The target was a tetratricopeptide repeat protein from Cytophagales, or possibly one domain of it. The site was a helical surface and its adjoining loops, mixing exposed aromatic side chains with charged ones, mostly acidic.

Target sequence: MQEERLKILLQYLEEEPDEPFNIYGVAMEYLNSNPGKALFYLEQLLNEHPDYVPTYYHAAALYFEMEQFERAKEVYKKGIEIAHQKQNNRAYDELKRAYRMFLDEIE

The binder was an antibody Fv, with heavy (HC) and light (LC) chains each numbered sequentially.

Starting design: VH: QVQLQQPGAELVKPGASVKLSCKASGYTFTKHDMHWVKQRPGRGLEWIGRISPRKDLIKYNEKFKSKATLTVDKPSSTAYMQLSSLTSEDSAVYYCARADPTALYAFRYWGQGTTLTVSS VL: QAVVTQESALTTSPGETVTLTCRSSTGAVANGYLANWVQEKPDHLFTGLIGGTDDRLPGVPARFSGSLIGDKAALTITGAQTEDEAIYFCALSTVNSWVFGGGTKLTVL

Computed backbone of the complex, before any changes:
Amino acid sequence: MQEERLKILLQYLEEEPDEPFNIYGVAMEYLNSNPGKALFYLEQLLNEHPDYVPTYYHAAALYFEMEQFERAKEVYKKGIEIAHQKQNNRAYDELKRAYRMFLDEIE
Amino acid sequence: QVQLQQPGAELVKPGASVKLSCKASGYTFTKHDMHWVKQRPGRGLEWIGRISPRKDLIKYNEKFKSKATLTVDKPSSTAYMQLSSLTSEDSAVYYCARADPTALYAFRYWGQGTTLTVSS
Amino acid sequence: QAVVTQESALTTSPGETVTLTCRSSTGAVANGYLANWVQEKPDHLFTGLIGGTDDRLPGVPARFSGSLIGDKAALTITGAQTEDEAIYFCALSTVNSWVFGGGTKLTVL
Repeated sequence: MQEERLKILLQYLEEEPDEPFNIYGVAMEYLNSNPGKALFYLEQLLNEHPDYVPTYYHAAALYFEMEQFERAKEVYKKGIEIAHQKQNNRAYDELKRAYRMFLDEIE
Repeated sequence: QVQLQQPGAELVKPGASVKLSCKASGYTFTKHDMHWVKQRPGRGLEWIGRISPRKDLIKYNEKFKSKATLTVDKPSSTAYMQLSSLTSEDSAVYYCARADPTALYAFRYWGQGTTLTVSS
Repeated sequence: QAVVTQESALTTSPGETVTLTCRSSTGAVANGYLANWVQEKPDHLFTGLIGGTDDRLPGVPARFSGSLIGDKAALTITGAQTEDEAIYFCALSTVNSWVFGGGTKLTVL
């Protein structure tokens, strides 16, 4: 079930390892079951595909869950900036709300 | 059979540059990242960086960012690392290591290493 | 930034189970690190053993396994053999970078 989906996603990644959608798909599949592997792929996206907007919400949230607060803050701020530059209003609003909640939580 | 061929030794003078090679065979060169690793006698290993041959994507260890330059030549399936402004601290064995396509297995296959001696 | 620490040396005997550990100065390995384990045999012969912390690479003997133990990554050799005498390095992934430990010299007597 989850294992079969992961196998398929890993196959896509092996075929096109630089496609951000493929990296993201694998990261999402690991997000709950293996947060370390999820973060590995999200960090790859942050570094190699900084314009891939879907990365930022999940990477920042995972850094926050791992109590890496300075990294979470940096990722939220960068994601808001990128979403604004790409005129992605939905992601922009979502990231701003998440960032506000994050700031309230770490005070 | 995956093979990473490196010259056995290089002798260079302080202040010069050297370009170390890693010729790959037995796999599709463009599908796998190549890592570079430094080993000084008795000092363990240092990760220098990696290069993705297909996209020319490069990540450096910050310690080596001004020292090393990674490139590839796709037609010859060869990865290169140029080291600049050489000092005695650069004398070491340098390895290339190939990752798997998913990148989780960064150091699966290794070259035999090139021993670089920086000496006057 | 991170310092990765391994035992400098361990001694075991054929048939025994031995565990090598790998820790980060900046936090628990489970909190944002992935480990690779690499074996160095004489004449600079390096071979990958474990990736993704717990994934044994194809062709690696089943006696090698990777895991998390407390705050550390661990390499366990179940039923050590004389040919396992080698230096074992871990590398931890952190923020798109890899940091190697100092290596553990395993002696099998």

Every structure and binding outcome here was computed, not measured. Initially, CDR-H2 faced target Asp18 and Glu48, CDR-H3 and the LC surrounded target Phe40, and CDR-L2 paired with target Lys37.

Given alanine in place of HC Leu104 and asparagine in place of LC Thr94, the first variant was expected to surpass the starting design. The CDR-H3 leucine had lain against target Lys37, Phe40 and Tyr41, whereas alanine kept only Phe40. Position 94 made no steady contact either way. Elsewhere, HC Lys55 gained a salt bridge to target Glu48, which may have helped. Both replacements were carried forward as the baseline.

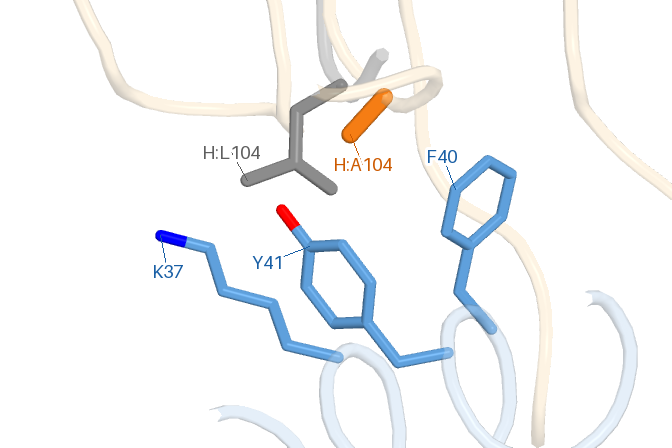
Alanine (orange) in place of HC Leu104 (gray), with target Lys37, Phe40 and Tyr41 (blue). Here and below, any dashes link polar atoms that lie close in one sampled model; the description keeps to bonds found in a majority of the models.

When it came to glycine in place of HC Arg54 and proline in place of LC Gly52, predicted binding got much worse. The CDR-H2 arginine had rested on target Pro17 and formed a salt bridge with Asp18, which glycine only grazed. Proline pressed more closely on target Lys37. Losing the charge pair was a plausible cause, though proline could also have strained CDR-L2.

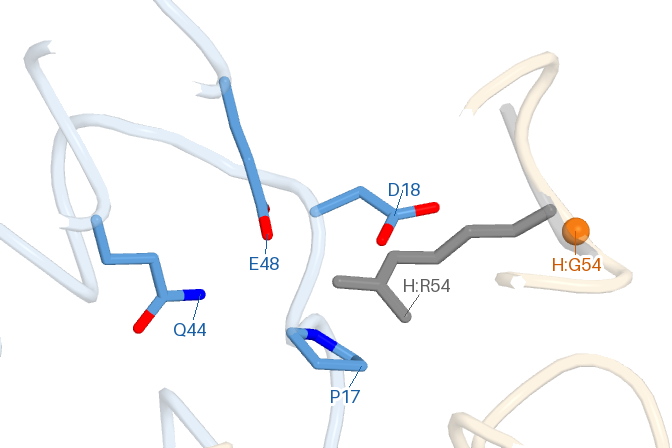
Glycine in place of HC Arg54, with target Pro17, Asp18, Gln44 and Glu48.

With arginine in place of HC Lys55 and glutamine in place of HC Leu57, modelled binding suffered. Lysine had bridged target Asp18 and Glu48 and hydrogen-bonded to His49. Arginine kept the Asp18 bridge but lost the Glu48 bridge and the His49 bond. Glutamine lay against Glu48 as leucine had, adding a bond to its backbone, but the pair was not kept.

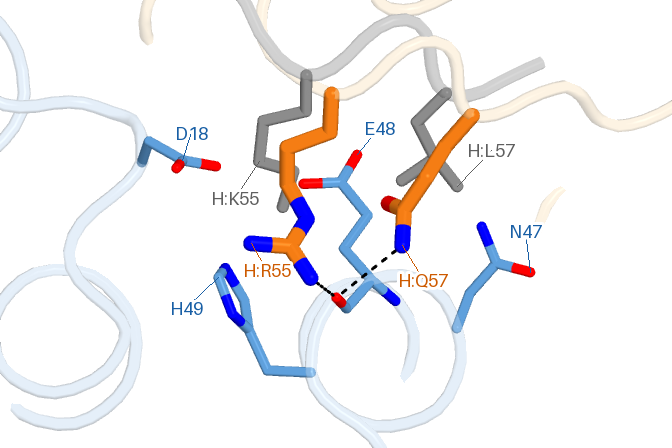
Arginine and glutamine in place of HC Lys55 and Leu57, with target Asp18, Glu48 and His49.

The predicted effect on affinity of aspartate in place of LC Asn96 was detrimental. This CDR-L3 asparagine had hydrogen-bonded to the backbone of target Glu43 and leaned on Asn47. Aspartate scarcely reached Asn47, and LC Ser93 and Trp98 came away from target Phe40. A carboxylate cannot donate a hydrogen bond as an amide does, and its charge probably suited this acidic neighbourhood poorly.

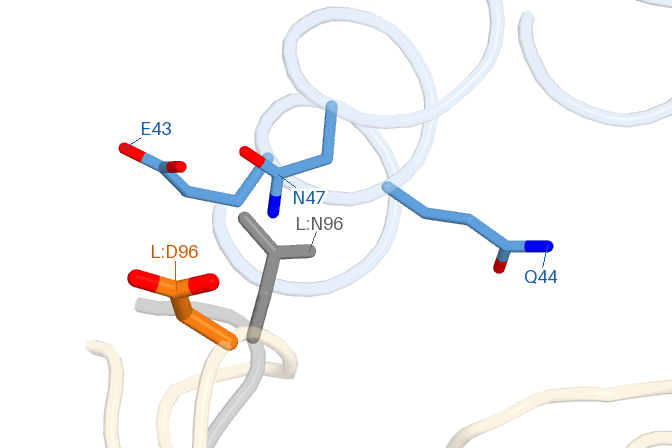
Aspartate in place of LC Asn96, with target Glu43, Gln44 and Asn47.

With threonine in place of HC Lys31 and serine in place of HC Asp33, the binder was expected to underperform the baseline. In CDR-H1, threonine traded lysine's bond to the target Glu15 backbone for contact with Pro17. Serine turned a like-charge encounter with target Glu48 into a hydrogen bond. That looked favorable, but HC Lys55 lost its bridge to Glu48, and the rearrangement apparently cost more than it returned.

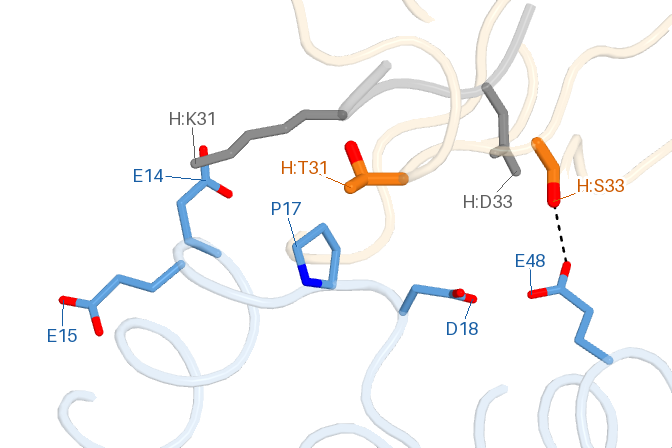
Threonine and serine in place of HC Lys31 and Asp33, with target Glu15, Pro17 and Glu48.

Tyrosine in place of HC Lys59 and aspartate in place of HC Pro101 rendered the binder far less sticky in the prediction. Lys59 had made no steady contact, while the CDR-H3 proline had nestled against target Glu14 and Pro17. The variant could not be placed reliably, so repulsion between aspartate and Glu14 remained a conjecture.

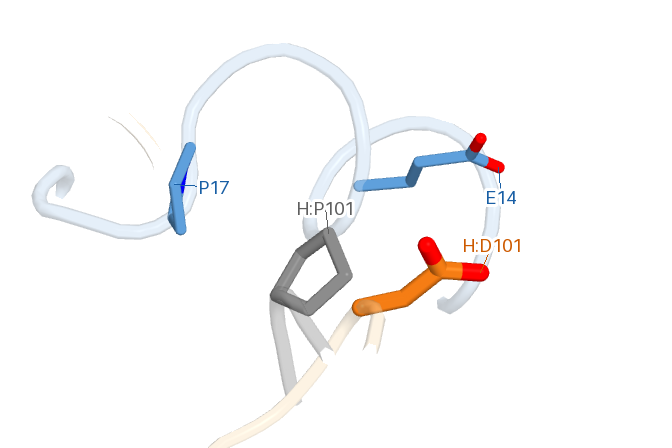
Aspartate in place of HC Pro101, with target Glu14 and Pro17.

Given leucine in place of LC Ser93 and isoleucine in place of LC Asn96, the variant was expected to fall short of the baseline. Leucine met target Phe40 as serine had, but isoleucine gave up the asparagine's hold on Glu43 and Asn47. Together with the aspartate result, this suggested that position 96 needed its amide.

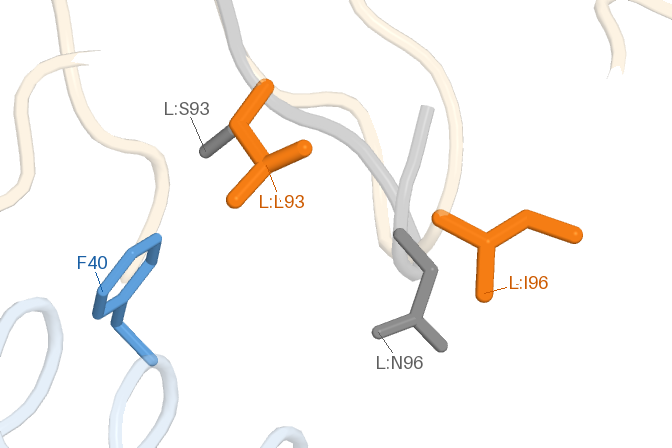
Leucine and isoleucine in place of LC Ser93 and Asn96, with target Phe40 and the old binder overlaid on the new pose.

As for valine in place of HC Ser52 and asparagine in place of HC Lys55, predicted binding stayed about where it was. Valine settled against target Glu48, which serine had only brushed, while asparagine surrendered the lysine's salt bridges and hydrogen bonds. HC Arg50 gained a bond to target Asn47. Gains may have offset losses, so Lys55 was evidently not indispensable. The baseline was unchanged.

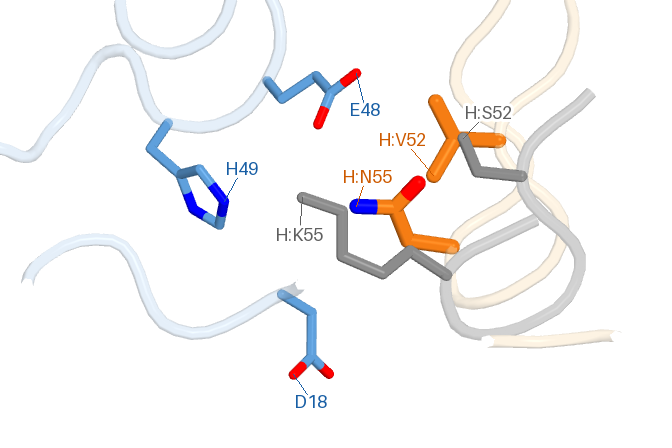
Valine and asparagine in place of HC Ser52 and Lys55, with target Asp18, Glu48 and His49.

With asparagine in place of LC Gly52, computed binding declined. The new residue lay against target Lys37 and made a backbone hydrogen bond to it, where glycine had hardly made contact. However, LC Asp55 lost its salt bridge to that lysine, and LC Asn96 its bond to target Glu43. As with proline, added bulk here may have disturbed CDR-L2.

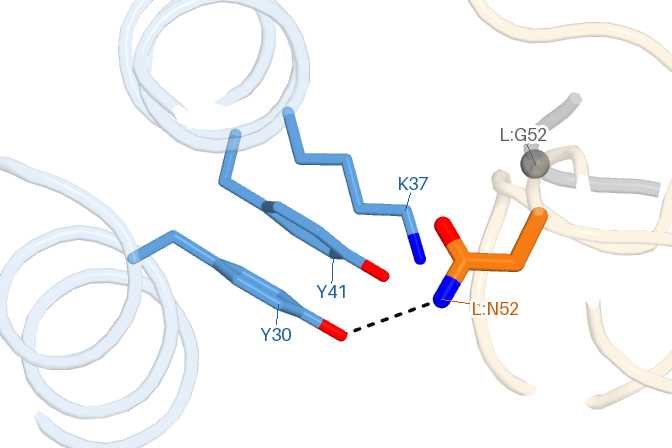
Asparagine in place of LC Gly52, with target Tyr30, Lys37 and Tyr41.

The expected effect of alanine in place of HC Thr102 and aspartate in place of LC Ser93 was strongly detrimental. Threonine had touched target Leu13 and hydrogen-bonded to Tyr41, and alanine nearly lost both. Aspartate stayed on target Phe40 but brought negative charge close to Glu43. Either could have done the damage, despite new target contacts from LC Tyr33.

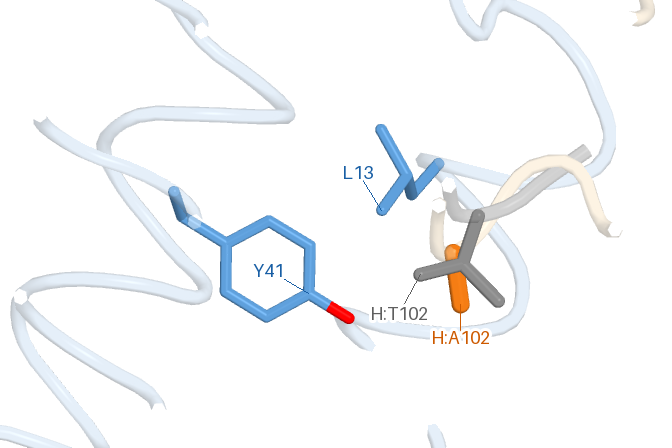
Alanine in place of HC Thr102, with target Leu13 and Tyr41.

Carrying tyrosine in place of HC Pro101 and asparagine in place of LC Ser93, the binder was predicted to trail the baseline badly. Tyrosine kept target Glu14 but lost Pro17, asparagine stayed on Phe40, and HC Lys55 lost its Glu48 bridge. These modest changes did not fully explain the drop; perhaps proline's rigidity had been shaping CDR-H3.

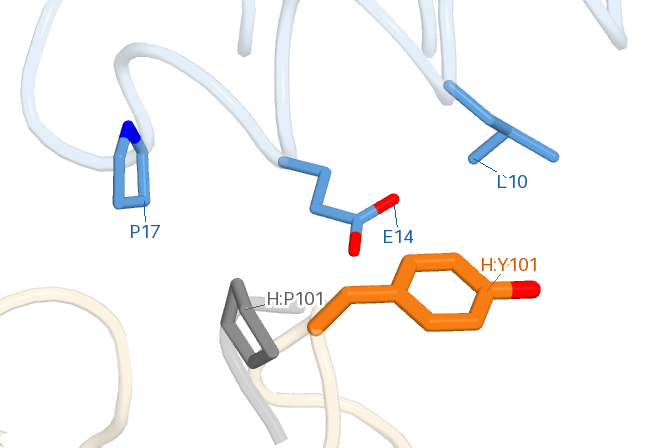
Tyrosine in place of HC Pro101, with target Leu10, Glu14 and Pro17.

Phenylalanine in place of LC Leu34 and tyrosine in place of LC Trp98 left the modelled binder about as sticky as before. In CDR-L1, phenylalanine retained leucine's contacts with target Lys37 and Phe40 and added Gly36, while tyrosine lost tryptophan's contact with Phe40. The pose shifted, drawing CDR-H1 toward target Glu16 and Pro17 as CDR-H2 loosened. Neither replacement was kept.

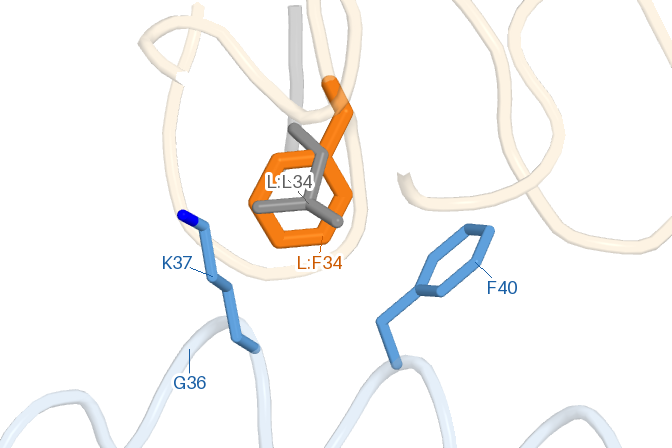
Phenylalanine in place of LC Leu34, with target Gly36, Lys37 and Phe40.

Given asparagine in place of LC Ala30 and tyrosine in place of LC Asp54, the variant was expected to fall far below the baseline. Alanine had only skimmed target Gly36 and Met66, but aspartate had formed a salt bridge with Lys37. Removing that charge seemed the likelier culprit, although no dependable pose emerged to confirm it.

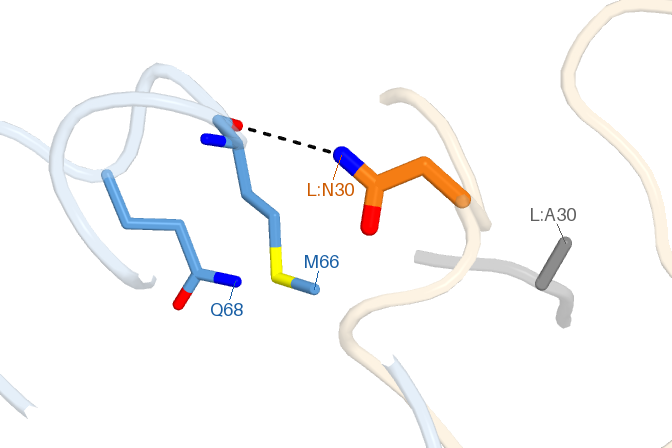
Asparagine in place of LC Ala30, with target Met66 and Gln68.

When it came to serine in place of HC Arg50 and aspartate in place of LC Leu34, predicted binding dropped sharply. This removed a salt bridge to target Glu48 and put a charge where leucine had covered Phe40 and Lys37. Both were plausible liabilities, but the placement was too uncertain to show new contacts.

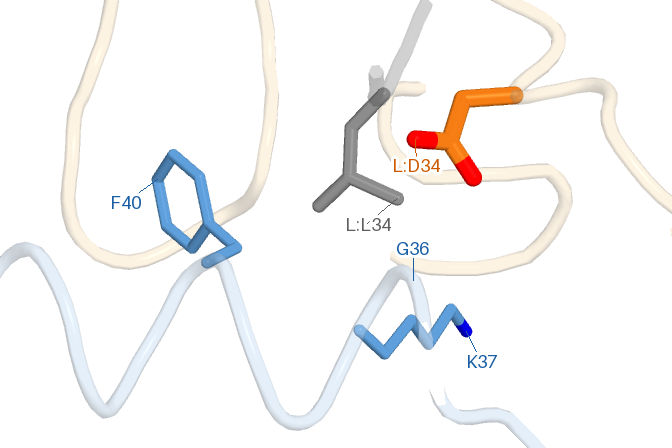
Aspartate in place of LC Leu34, with target Gly36, Lys37 and Phe40.

With tyrosine in place of HC Ser52 and isoleucine in place of HC Ala103, modelled binding improved greatly. Tyrosine lay against target Glu48, which serine had hardly reached. Isoleucine left alanine's spot on target Phe40 and only grazed Tyr41. The pose shifted, giving HC Lys31 a salt bridge to target Glu16 and bringing HC His32 onto Pro17. The pair may have reseated the heavy chain, though neither could be credited alone. Both entered the baseline.

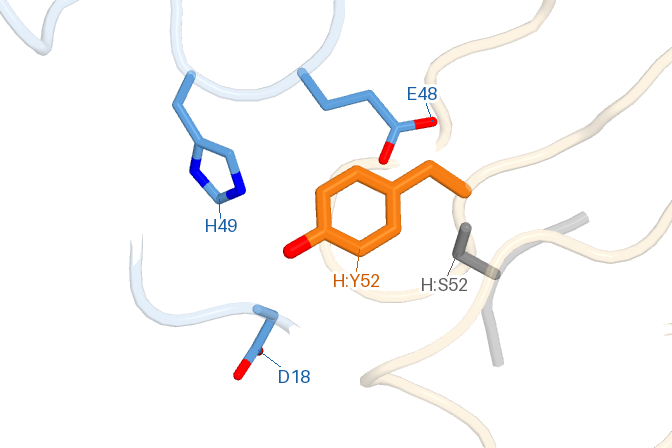
Tyrosine in place of HC Ser52, with target Asp18, Glu48 and His49.

The predicted effect on affinity of proline in place of LC Val95 was beneficial. Valine had touched target Glu43 and bonded to it through the backbone. Proline, lacking a backbone NH, lost that bond but lay against both Glu43 and Phe40, while HC Arg54 regained its packing against target Asp18. The ring probably added nonpolar contact and steadied CDR-L3, and it was kept.

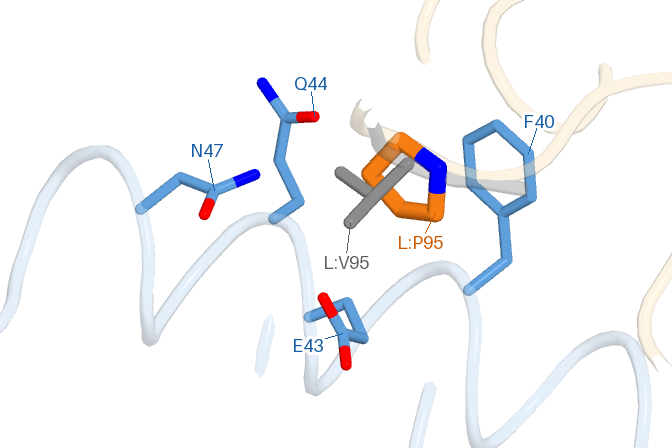
Proline in place of LC Val95, with target Phe40, Glu43, Gln44 and Asn47.

That variant was the best overall, combining HC Tyr52, Ile103 and Ala104 with LC Asn94 and Pro95. It was predicted to bind far better than the start, with a confidently modelled interface.

Final design: VH: QVQLQQPGAELVKPGASVKLSCKASGYTFTKHDMHWVKQRPGRGLEWIGRIYPRKDLIKYNEKFKSKATLTVDKPSSTAYMQLSSLTSEDSAVYYCARADPTIAYAFRYWGQGTTLTVSS VL: QAVVTQESALTTSPGETVTLTCRSSTGAVANGYLANWVQEKPDHLFTGLIGGTDDRLPGVPARFSGSLIGDKAALTITGAQTEDEAIYFCALSNPNSWVFGGGTKLTVL

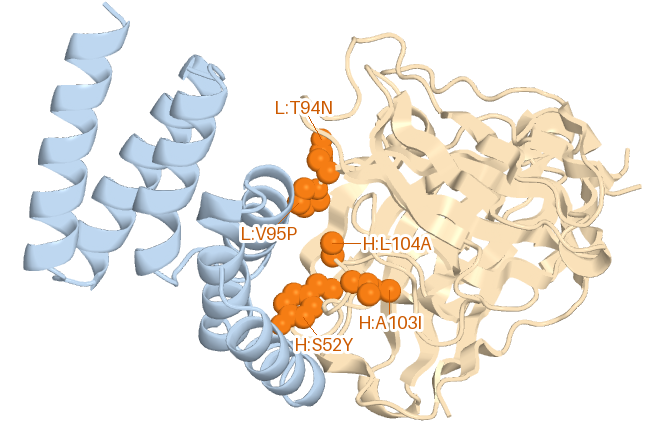
The whole final complex, target pale blue and binder pale orange, with side chains differing from the start as orange spheres.

Overall, the predictions favored nonpolar and aromatic cover for target Phe40 and Tyr41, supplied by HC Ala104 and Tyr105 and LC Leu34, Pro95 and Trp98. They favored positive charge at HC 31, 50 and 54, facing target Glu16, Glu48 and Asp18 respectively, with HC Tyr52 spanning the latter two. Opposite target Lys37, they favored LC Asp54 and Asp55, with glycine at LC 52. The best design also retained HC Pro101 and Thr102 beside target Leu13 and Glu14, and the amide of LC Asn96 beside target Asn47.

They argued against new carboxylates near target Glu14, Glu43 or Phe40, extra bulk at LC 52, and removing the charges at HC 50, HC 54 or LC 54. Since most replacements came in pairs, the firmest lessons were those tested alone: glycine at LC 52, proline at LC 95 and asparagine at LC 96.